# Side-chain replacements in a minibinder against a MarR family regulator

The target is a MarR family winged helix-turn-helix transcriptional regulator from Paraburkholderia.

Target sequence: MKNFQVTVQSNAETFQLCDCLNFLLPRVHSTLSSMVNHHTIGELGVTGTQSGILCMLSSGKLRLASELARECGIDASSTTRLIDRLEKRRLVTRQRGGRDRRTAHLTLTPEGQAVAARMPAFCTVIMDRALDGFTAHEKRSLTDMLRRILENSEDLA

Starting binder sequence: PLSPAELIEIYLSVAISEVRNAESQIEALIKYAEENGDLDPEVILEDIEELLAQLRSDLETYKQFFVSQMQ

A model of the two together, with the target as the first chain:
Amino acid sequence: MKNFQVTVQSNAETFQLCDCLNFLLPRVHSTLSSMVNHHTIGELGVTGTQSGILCMLSSGKLRLASELARECGIDASSTTRLIDRLEKRRLVTRQRGGRDRRTAHLTLTPEGQAVAARMPAFCTVIMDRALDGFTAHEKRSLTDMLRRILENSEDLA
Amino acid sequence: PLSPAELIEIYLSVAISEVRNAESQIEALIKYAEENGDLDPEVILEDIEELLAQLRSDLETYKQFFVSQMQ
């Protein structure tokens, strides 16, 4: 089976499969997610998405499941299931206002805060490895171009 | 353009890589559970289901891309 990086033996001047953004962006995202999951599970017992939710709650700016779902780019039912697991692990609690509203504020437990506090160091290690050999200019340029894609996509939606 | 056979071979190489990544994540979860024996087994199984759902989603994305290349 051929290595993906060497599949450019087809007509090289017209097409290189590995250069298609429709392929590259999902591949990069999956690869980075795997690195994040491996480290967060191994050290903290939580997935990368779970740790992201803890970090967002740690900021104090987001407190509702709907806000977390929007920021993580996942649907509401998946977000609810993730939060249920975090609550079972005693990393998050739900606080309700005493009415029968489904809207509840989410807060970190002391254990959840401790997990969130460790995440910046893990993110730094992972990103340093992923961007090894990049210049500061290349990192800034990459970040800017990705942000522009997101802005263009919002305008089209 | 690549032939359908060549596209399938590339897809399989990518799919095998993603399966190996998911295996590594599940192995890390099992190791953590062994070292921290107070974890609820149902939570561990649900976390495994989350990791497998991620794998399925990634494979579906790659499949859609490779199918589009066969047209």

All structures and binding effects described here are computed, and none is measured.

## P1G, Q25E and D58N

Gln25, in the binder's first helix, hydrogen-bonds to the target's Ser34 and Asn37. Asp58, in the second helix, bonds to target Ser30, and Pro1 has no lasting contact. With all three replaced, predicted binding is stronger, and this variant becomes the running best.

Glu25 and Asn58 keep the same partners, as suits polar side chains of nearly unchanged shape, and Gly1 stays free. Binder Tyr62 gains a hydrogen bond to the backbone of target Pro26. No single replacement can be credited.

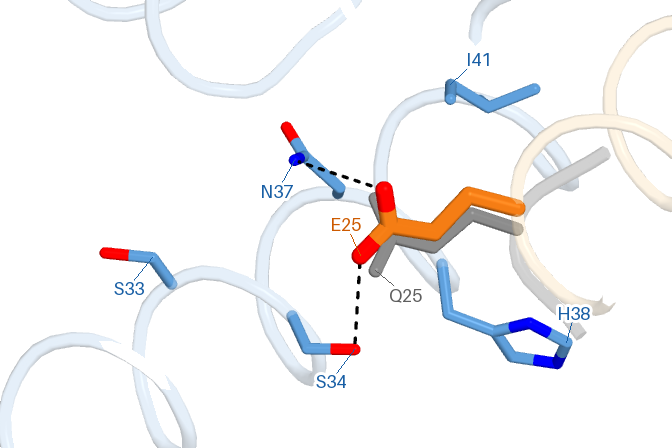
Q25E near Ser34, Asn37 and His38, with the old side chain gray, the new one orange and target residues blue. Each close-up shows one of several predicted models, with close polar atoms joined by dashes; the text goes by what most predictions agree on, which may be fewer bonds.

## A28P, Y62F and F65L

Binder Ala28 rests against target Ile41. In the second helix, Tyr62 lies on the target's Phe23, Pro26 and Arg27, and Phe65 on its Asn22 and Phe23. The variant scores below the running best.

Pro28 reaches both His38 and Ile41, but proline may strain the helix. Phe62 keeps its packing while losing the hydroxyl that bonds to Pro26, and Leu65 meets the same partners with a smaller surface.

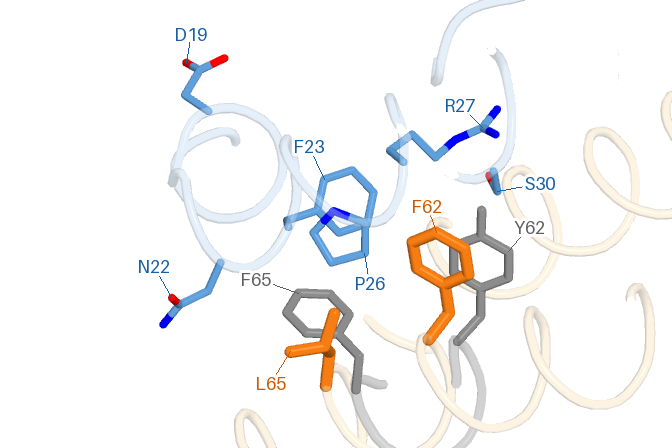
Y62F and F65L near target Asn22, Phe23, Pro26 and Arg27.

## R20E, S24E and Y62K

These replacements alter Tyr62 and two residues in the first helix: Arg20, which has no stable partner, and Ser24, which hydrogen-bonds to target His38. The modelled interaction gets weaker.

Glu20 and Glu24 only graze the target's Met1 and His38, respectively. Lys62 bonds to Pro26 and Ser30 but places a positive charge beside target Arg27. Repulsion may explain why binder Ser17 and Glu18 lose their bonds to that arginine.

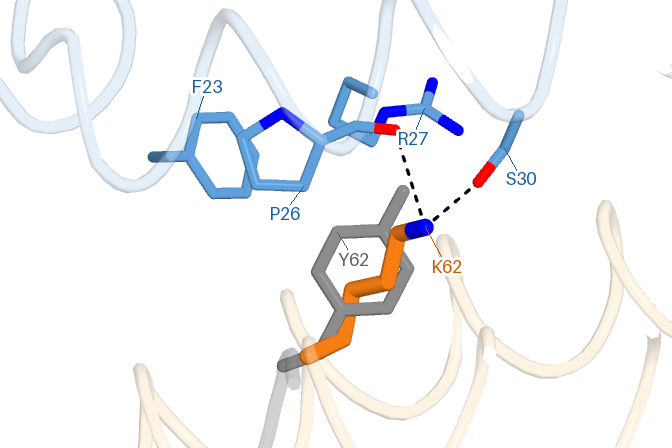
Y62K among target Phe23, Pro26, Arg27 and Ser30.

## E25W, E50D and L51Y

Binder Glu25 bonds to Ser34 and Asn37. In the second helix, Glu50 hydrogen-bonds to the target's Thr47 and Gln50 and forms a salt bridge with its Arg85, while Leu51 sits against Ile41 and Thr47. Predicted binding is far weaker.

The binder can no longer be placed reliably, so its new contacts are unknown. Aspartate may be too short for the partners of Glu50, and either aromatic ring could crowd the interface.

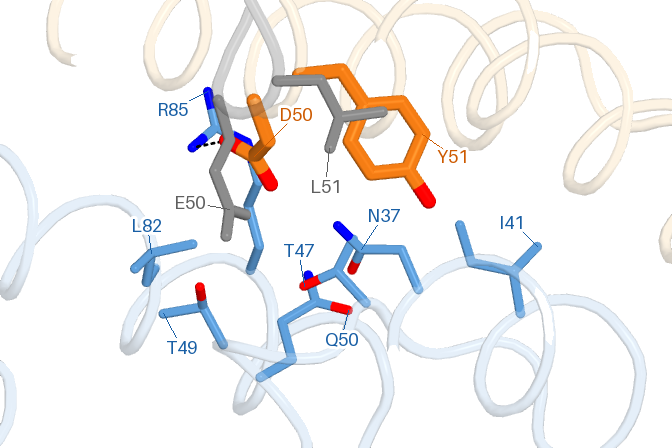
E50D and L51Y near target Ile41, Thr47, Gln50 and Arg85.

## S17Y, Y32L and F65V

Binder Ser17 hydrogen-bonds to target Arg27, Tyr32 covers the target's Glu43, Leu44 and Gly45, and Phe65 lies on Asn22 and Phe23. Replacing them is predicted to weaken binding.

Tyr17 merely brushes Met1, Leu32 keeps only Gly45, and Val65 keeps only Asn22. Binder Leu51 also leaves Ile41. The smaller side chains at 32 and 65 probably bury less surface than the rings they replace.

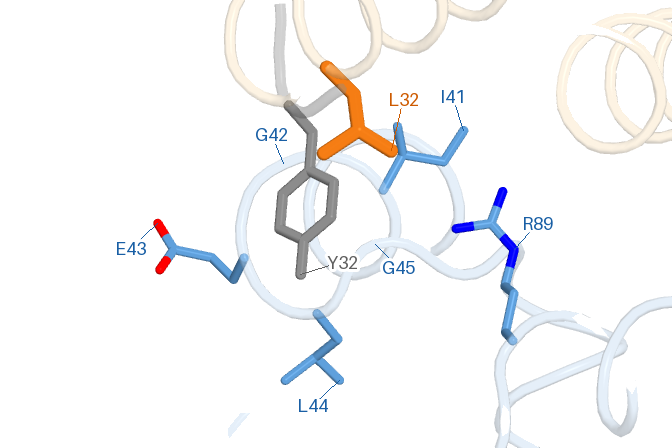
Y32L beside target Glu43, Leu44 and Gly45.

## A53G, Q54E and Y62H

Along the binder's second helix, Ala53 has no regular partner, Gln54 hydrogen-bonds to target Asn37, and Tyr62 sits on Phe23, Pro26 and Arg27. This variant scores above the running best and takes its place.

Gly53 stays clear of the target. Glu54 keeps Asn37 and adds a bond to target Thr49, a plausible benefit of a carboxylate, which accepts hydrogen bonds at both oxygens. His62 retains Pro26 and Arg27 but gives up Phe23 and the backbone bond, so neither appears essential at this position.

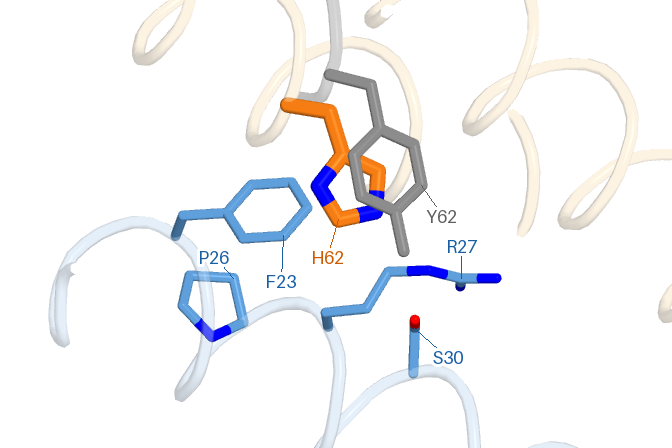
Y62H near target Phe23, Pro26 and Arg27.

## V14I, S17E and N36D

In the first helix, Val14 nestles against target Phe23 and Arg27, Ser17 bonds to Arg27, and Asn36 lacks a partner. Predicted binding is about the same, and the running best stands.

Ile14 preserves the nonpolar contact and Asp36 remains free. Glu17 forms a salt bridge with Arg27 and a bond to the backbone of target Met1. Packing lost elsewhere, including that of binder Ala28 against Ile41, may offset these gains.

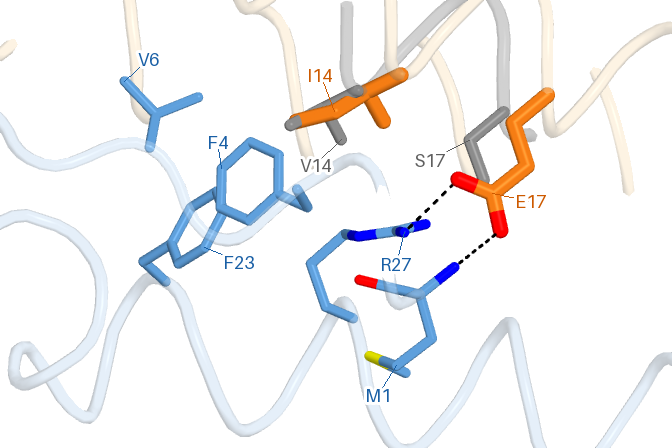
V14I and S17E near target Met1, Phe23 and Arg27.

## S17I, E18T and E46G

Binder Ser17 and Glu18 both engage target Arg27, Glu18 through a salt bridge, and Glu18 also bonds to Ser30. Glu46 leans on target Arg85. The replacements are predicted to be harmless, but bring no gain and are not kept.

Ile17 and Thr18 make only glancing contact, while Gly46 bonds to Arg85 through its backbone. Binder Ile10 gains Phe23 and Asn58 now hydrogen-bonds to Ser30, perhaps compensating for the lost bonds to Arg27.

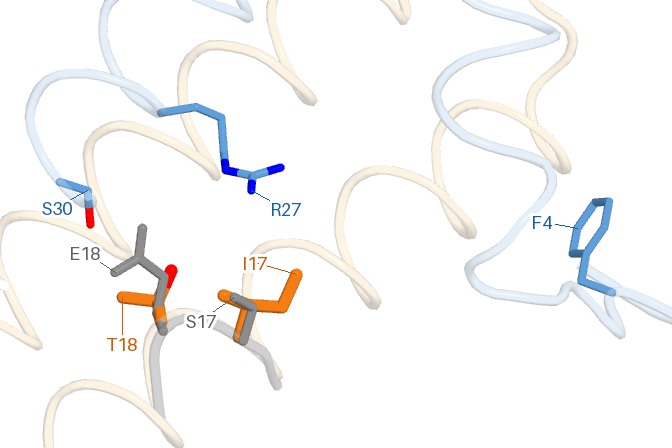
S17I and E18T near target Arg27 and Ser30.

## I10T, D47A and E50L

Binder Ile10 touches target Thr14. Asp47 and Glu50 both bond to the target's Gln50 and form salt bridges with its Arg85, and Asp47 also pairs with Arg89. The modelled interaction gets much weaker.

Thr10 and Ala47 lose their contacts. Leu50 fits against Thr47, Gln50 and Leu82, but its side chain cannot form polar bonds. Removing both carboxylates from this basic patch is the likeliest cause.

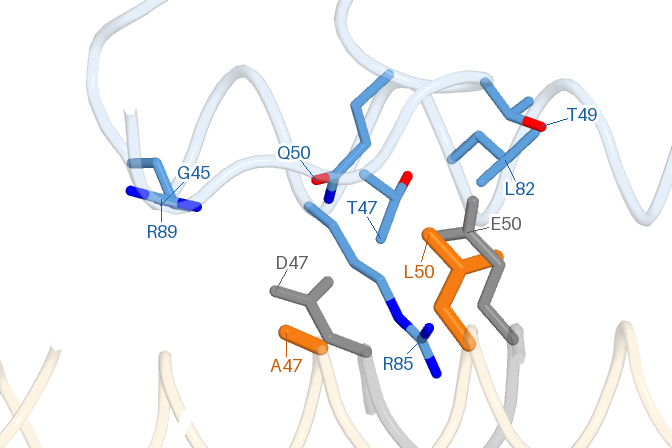
E50L and D47A facing target Thr47, Gln50, Arg85 and Arg89.

## V14H, E49R and Q69Y

Binder Val14 contacts target Phe23 and Arg27, Glu49 forms a salt bridge with Arg81, and Gln69 rests on Leu17. The variant scores far below the running best.

His14 loses Phe23, Arg49 finds no partner, and Tyr69 shifts to target Phe15. A polar ring may fit the site of Val14 poorly, and the basic target surface may repel Arg49.

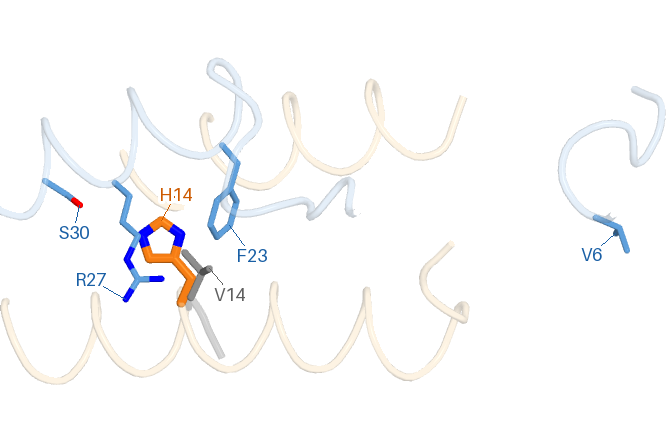
V14H near target Phe23 and Arg27.

## G1E and E49I

Gly1, at the binder's tip, skims target Glu13, and Glu49 pairs with target Arg81. The modelled interaction is essentially unchanged, so neither replacement is carried forward.

Glu1 makes a backbone hydrogen bond to Glu13, and Ile49 has no partner. The bridge to Arg81 thus seems dispensable, and its loss alone probably does not explain the result with E49R.

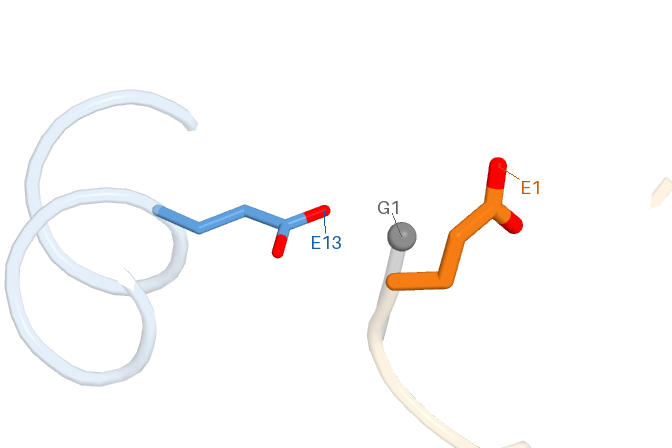
G1E beside target Glu13.

## S17V, N21M and E54L

Binder Ser17 bonds to target Arg27, Asn21 lies against Ser34, and Glu54 bonds to Asn37 and Thr49. The variant scores level with the running best, which is retained.

Val17 meets the target's Phe4 and Val6, and the long, flexible Met21 spans Phe4, Ser30, Thr31 and Ser34. Leu54 only grazes Asn37. New nonpolar packing may balance the lost hydrogen bonds.

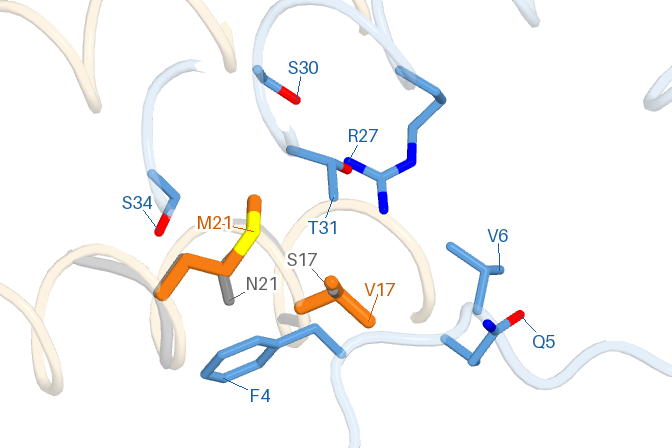
N21M and S17V near target Phe4, Val6, Thr31 and Ser34.

## E18D and D47N

Binder Glu18 engages target Arg27 and Ser30, while Asp47 engages Gln50, Arg85 and Arg89. These conservative replacements are predicted to be harmful.

The shorter Asp18 keeps its salt bridge but misses Ser30. Asn47 keeps the bond to Gln50 but, being neutral, loses the bridges to the arginines. Since a variant with Thr18 is tolerated, the charge lost at 47 is the likelier cause.

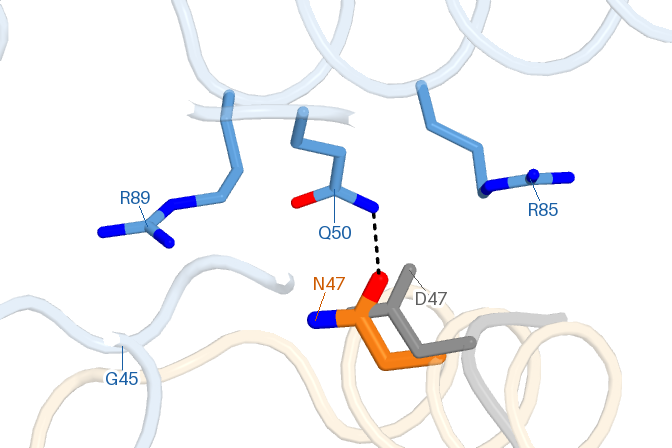
D47N near target Gln50, Arg85 and Arg89.

## E18A and V43A

Glu18 bonds to target Arg27 and Ser30, and Val43, early in the binder's second helix, lies against the target's Arg85, Lys88 and Arg89. With alanine at both positions, predicted binding is weaker.

Neither alanine holds a contact, and binder Ser17 loses Arg27. Valine probably helps by covering the nonpolar stems of the basic side chains, though its contribution cannot be separated from that of Glu18.

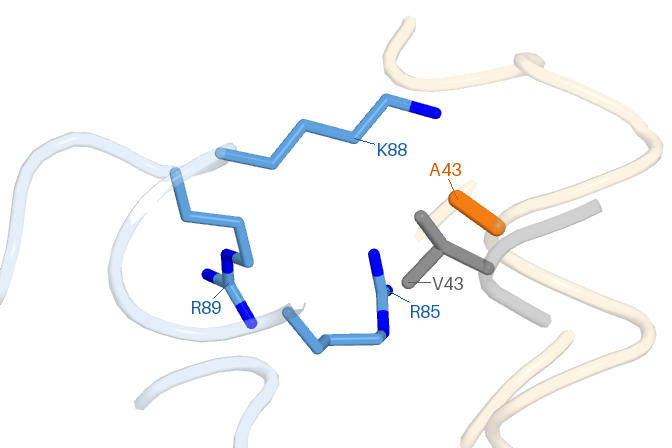
V43A facing target Arg85, Lys88 and Arg89.

## A28L and L39Y

Binder Ala28 touches target Ile41, and Leu39, in the loop between the helices, lightly brushes Arg89. The pair is predicted to strengthen binding, and the variant becomes the running best.

Leu28 lies against target His38 instead, and binder Ser24 and Glu25 now pack there too, while Tyr32 adds Glu43. Tyr39 has no persistent contact. A closer fit around His38 is a plausible explanation, although neither replacement is tested alone.

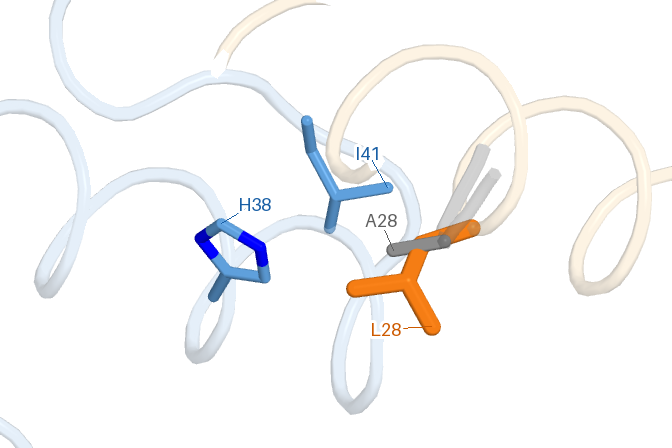
A28L beside target His38 and Ile41.

## L7I, V14T and E18N

In the first helix, Leu7 grazes target Leu17, Val14 contacts Phe4, Phe23 and Arg27, and Glu18 bonds to Arg27 and Ser30. The modelled interaction gets weaker.

Ile7 loses contact and Asn18 just reaches Ser30. Thr14 hydrogen-bonds to Arg27 but leaves both phenylalanines. Because threonine and valine are similar in shape, this hints that the site prefers a nonpolar group, though the bonds of Ser17 and Glu18 to Arg27 also disappear.

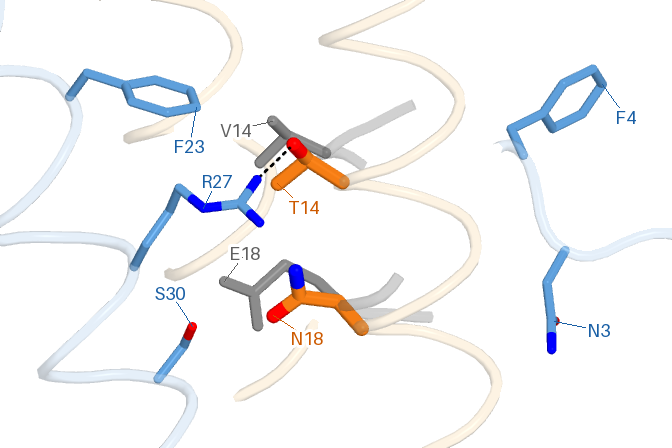
V14T and E18N near target Phe4, Phe23, Arg27 and Ser30.

## E9K, S17E and I44L

Binder Glu9 and Ile44 have no consistent target partners, and Ser17 bonds to target Arg27. Predicted binding hardly changes, and the running best stays.

Lys9 and Leu44 remain uninvolved, while Glu17 again forms a salt bridge with Arg27. That arginine already pairs with binder Glu18, so another acid may add little.

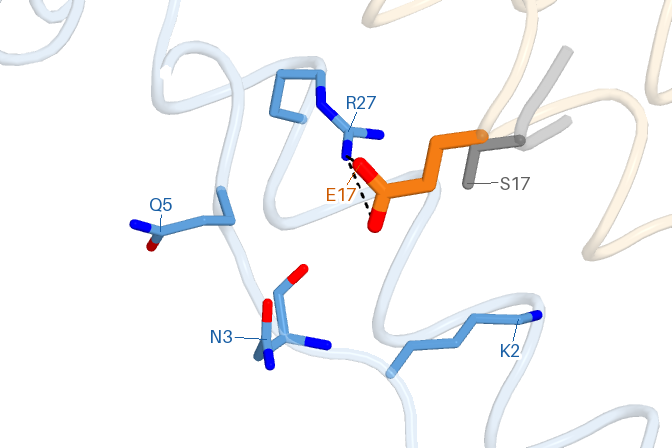
S17E near target Arg27.

## V14I, E25K and E50H

Binder Val14 sits against Phe4, Phe23 and Arg27, Glu25 bonds to Ser34 and Asn37, and Glu50 bonds to Thr47, Gln50 and Arg85. The combination is predicted to be very harmful.

No dependable binding arrangement emerges. Ile14 is tolerated in an earlier variant, so suspicion falls on the charge reversal at 25 and the loss of the carboxylate at 50.

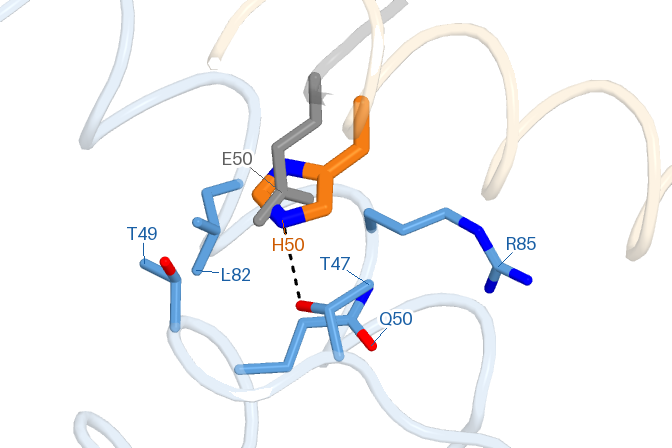
E50H near target Thr47, Gln50 and Arg85.

## S24H, E25F and F65S

Binder Ser24 bonds to target His38, Glu25 bonds to Ser34 and Asn37, and Phe65 covers Leu17, Asn22 and Phe23. This variant scores far below the running best.

His24 keeps the bond to His38. Phe25 packs broadly but loses the hydrogen bonds, and Ser65 trades its packing for a bond to the backbone of Asn22. Binder Val14 also leaves Phe23, and Ser17 and Glu18 release Arg27, suggesting that this whole end of the interface loosens.

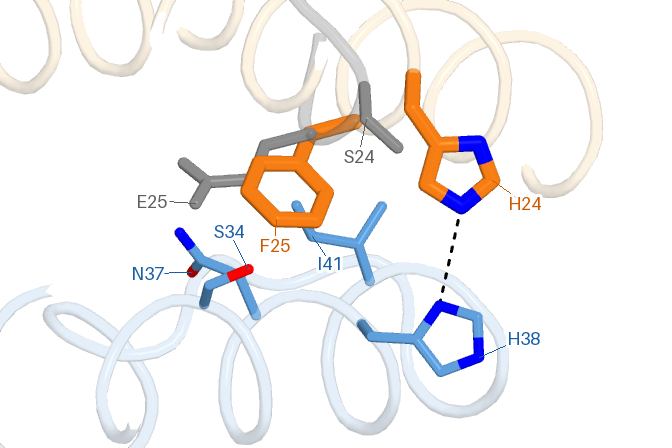
E25F and S24H near target Ser34, Asn37, His38 and Ile41.

## The resulting design and what the target favors

The best design overall carries P1G, Q25E, A28L, L39Y, A53G, Q54E, D58N and Y62H. Its predicted binding is far stronger than that of the starting binder, and its interface is modelled with confidence.

Final binder sequence: GLSPAELIEIYLSVAISEVRNAESEIELLIKYAEENGDYDPEVILEDIEELLGELRSNLETHKQFFVSQMQ

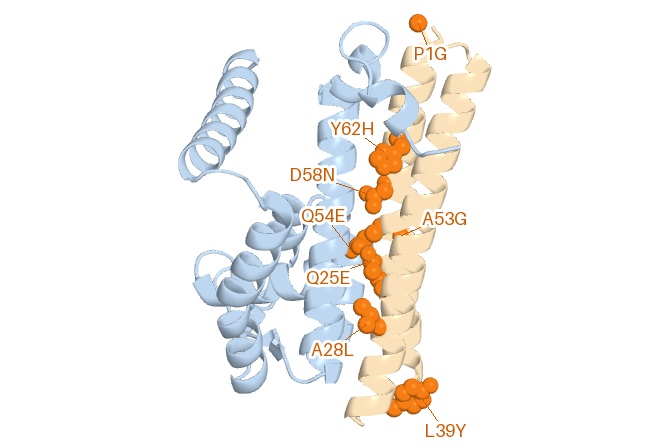
The final complex, with the target pale blue, the binder pale orange and side chains that differ from the start as orange spheres.

Because replacements come in groups, preferences at single positions are inferences. The predictions most consistently favor acidic binder side chains facing the target's Gln50, Arg85 and Arg89. Asp47 and Glu50 fill this role, with Val43 providing nonpolar cover nearby. Every variant that replaces Glu50 has far weaker predicted binding, as does the one with arginine at neighboring position 49.

In the middle of the interface, the predictions favor a polar hydrogen-bond acceptor at binder position 25, facing target Ser34 and Asn37, and disfavor aromatic or positive side chains there. Ser24 and Leu28 suit target His38, and Tyr32 covers Glu43 to Gly45. Glu54 bonds to Asn37 and Thr49, though it appears replaceable.

Around target Phe23 and Arg27, the predictions favor a branched nonpolar residue at binder position 14, histidine at 62 and phenylalanine at 65. Glu18 is worth keeping, although one variant does without it, and position 17 accepts serine, glutamate, valine or isoleucine. The changes to avoid are polar groups at 14, smaller side chains at 32, 43 or 65, proline within the first helix, and positive charges near the target's arginines.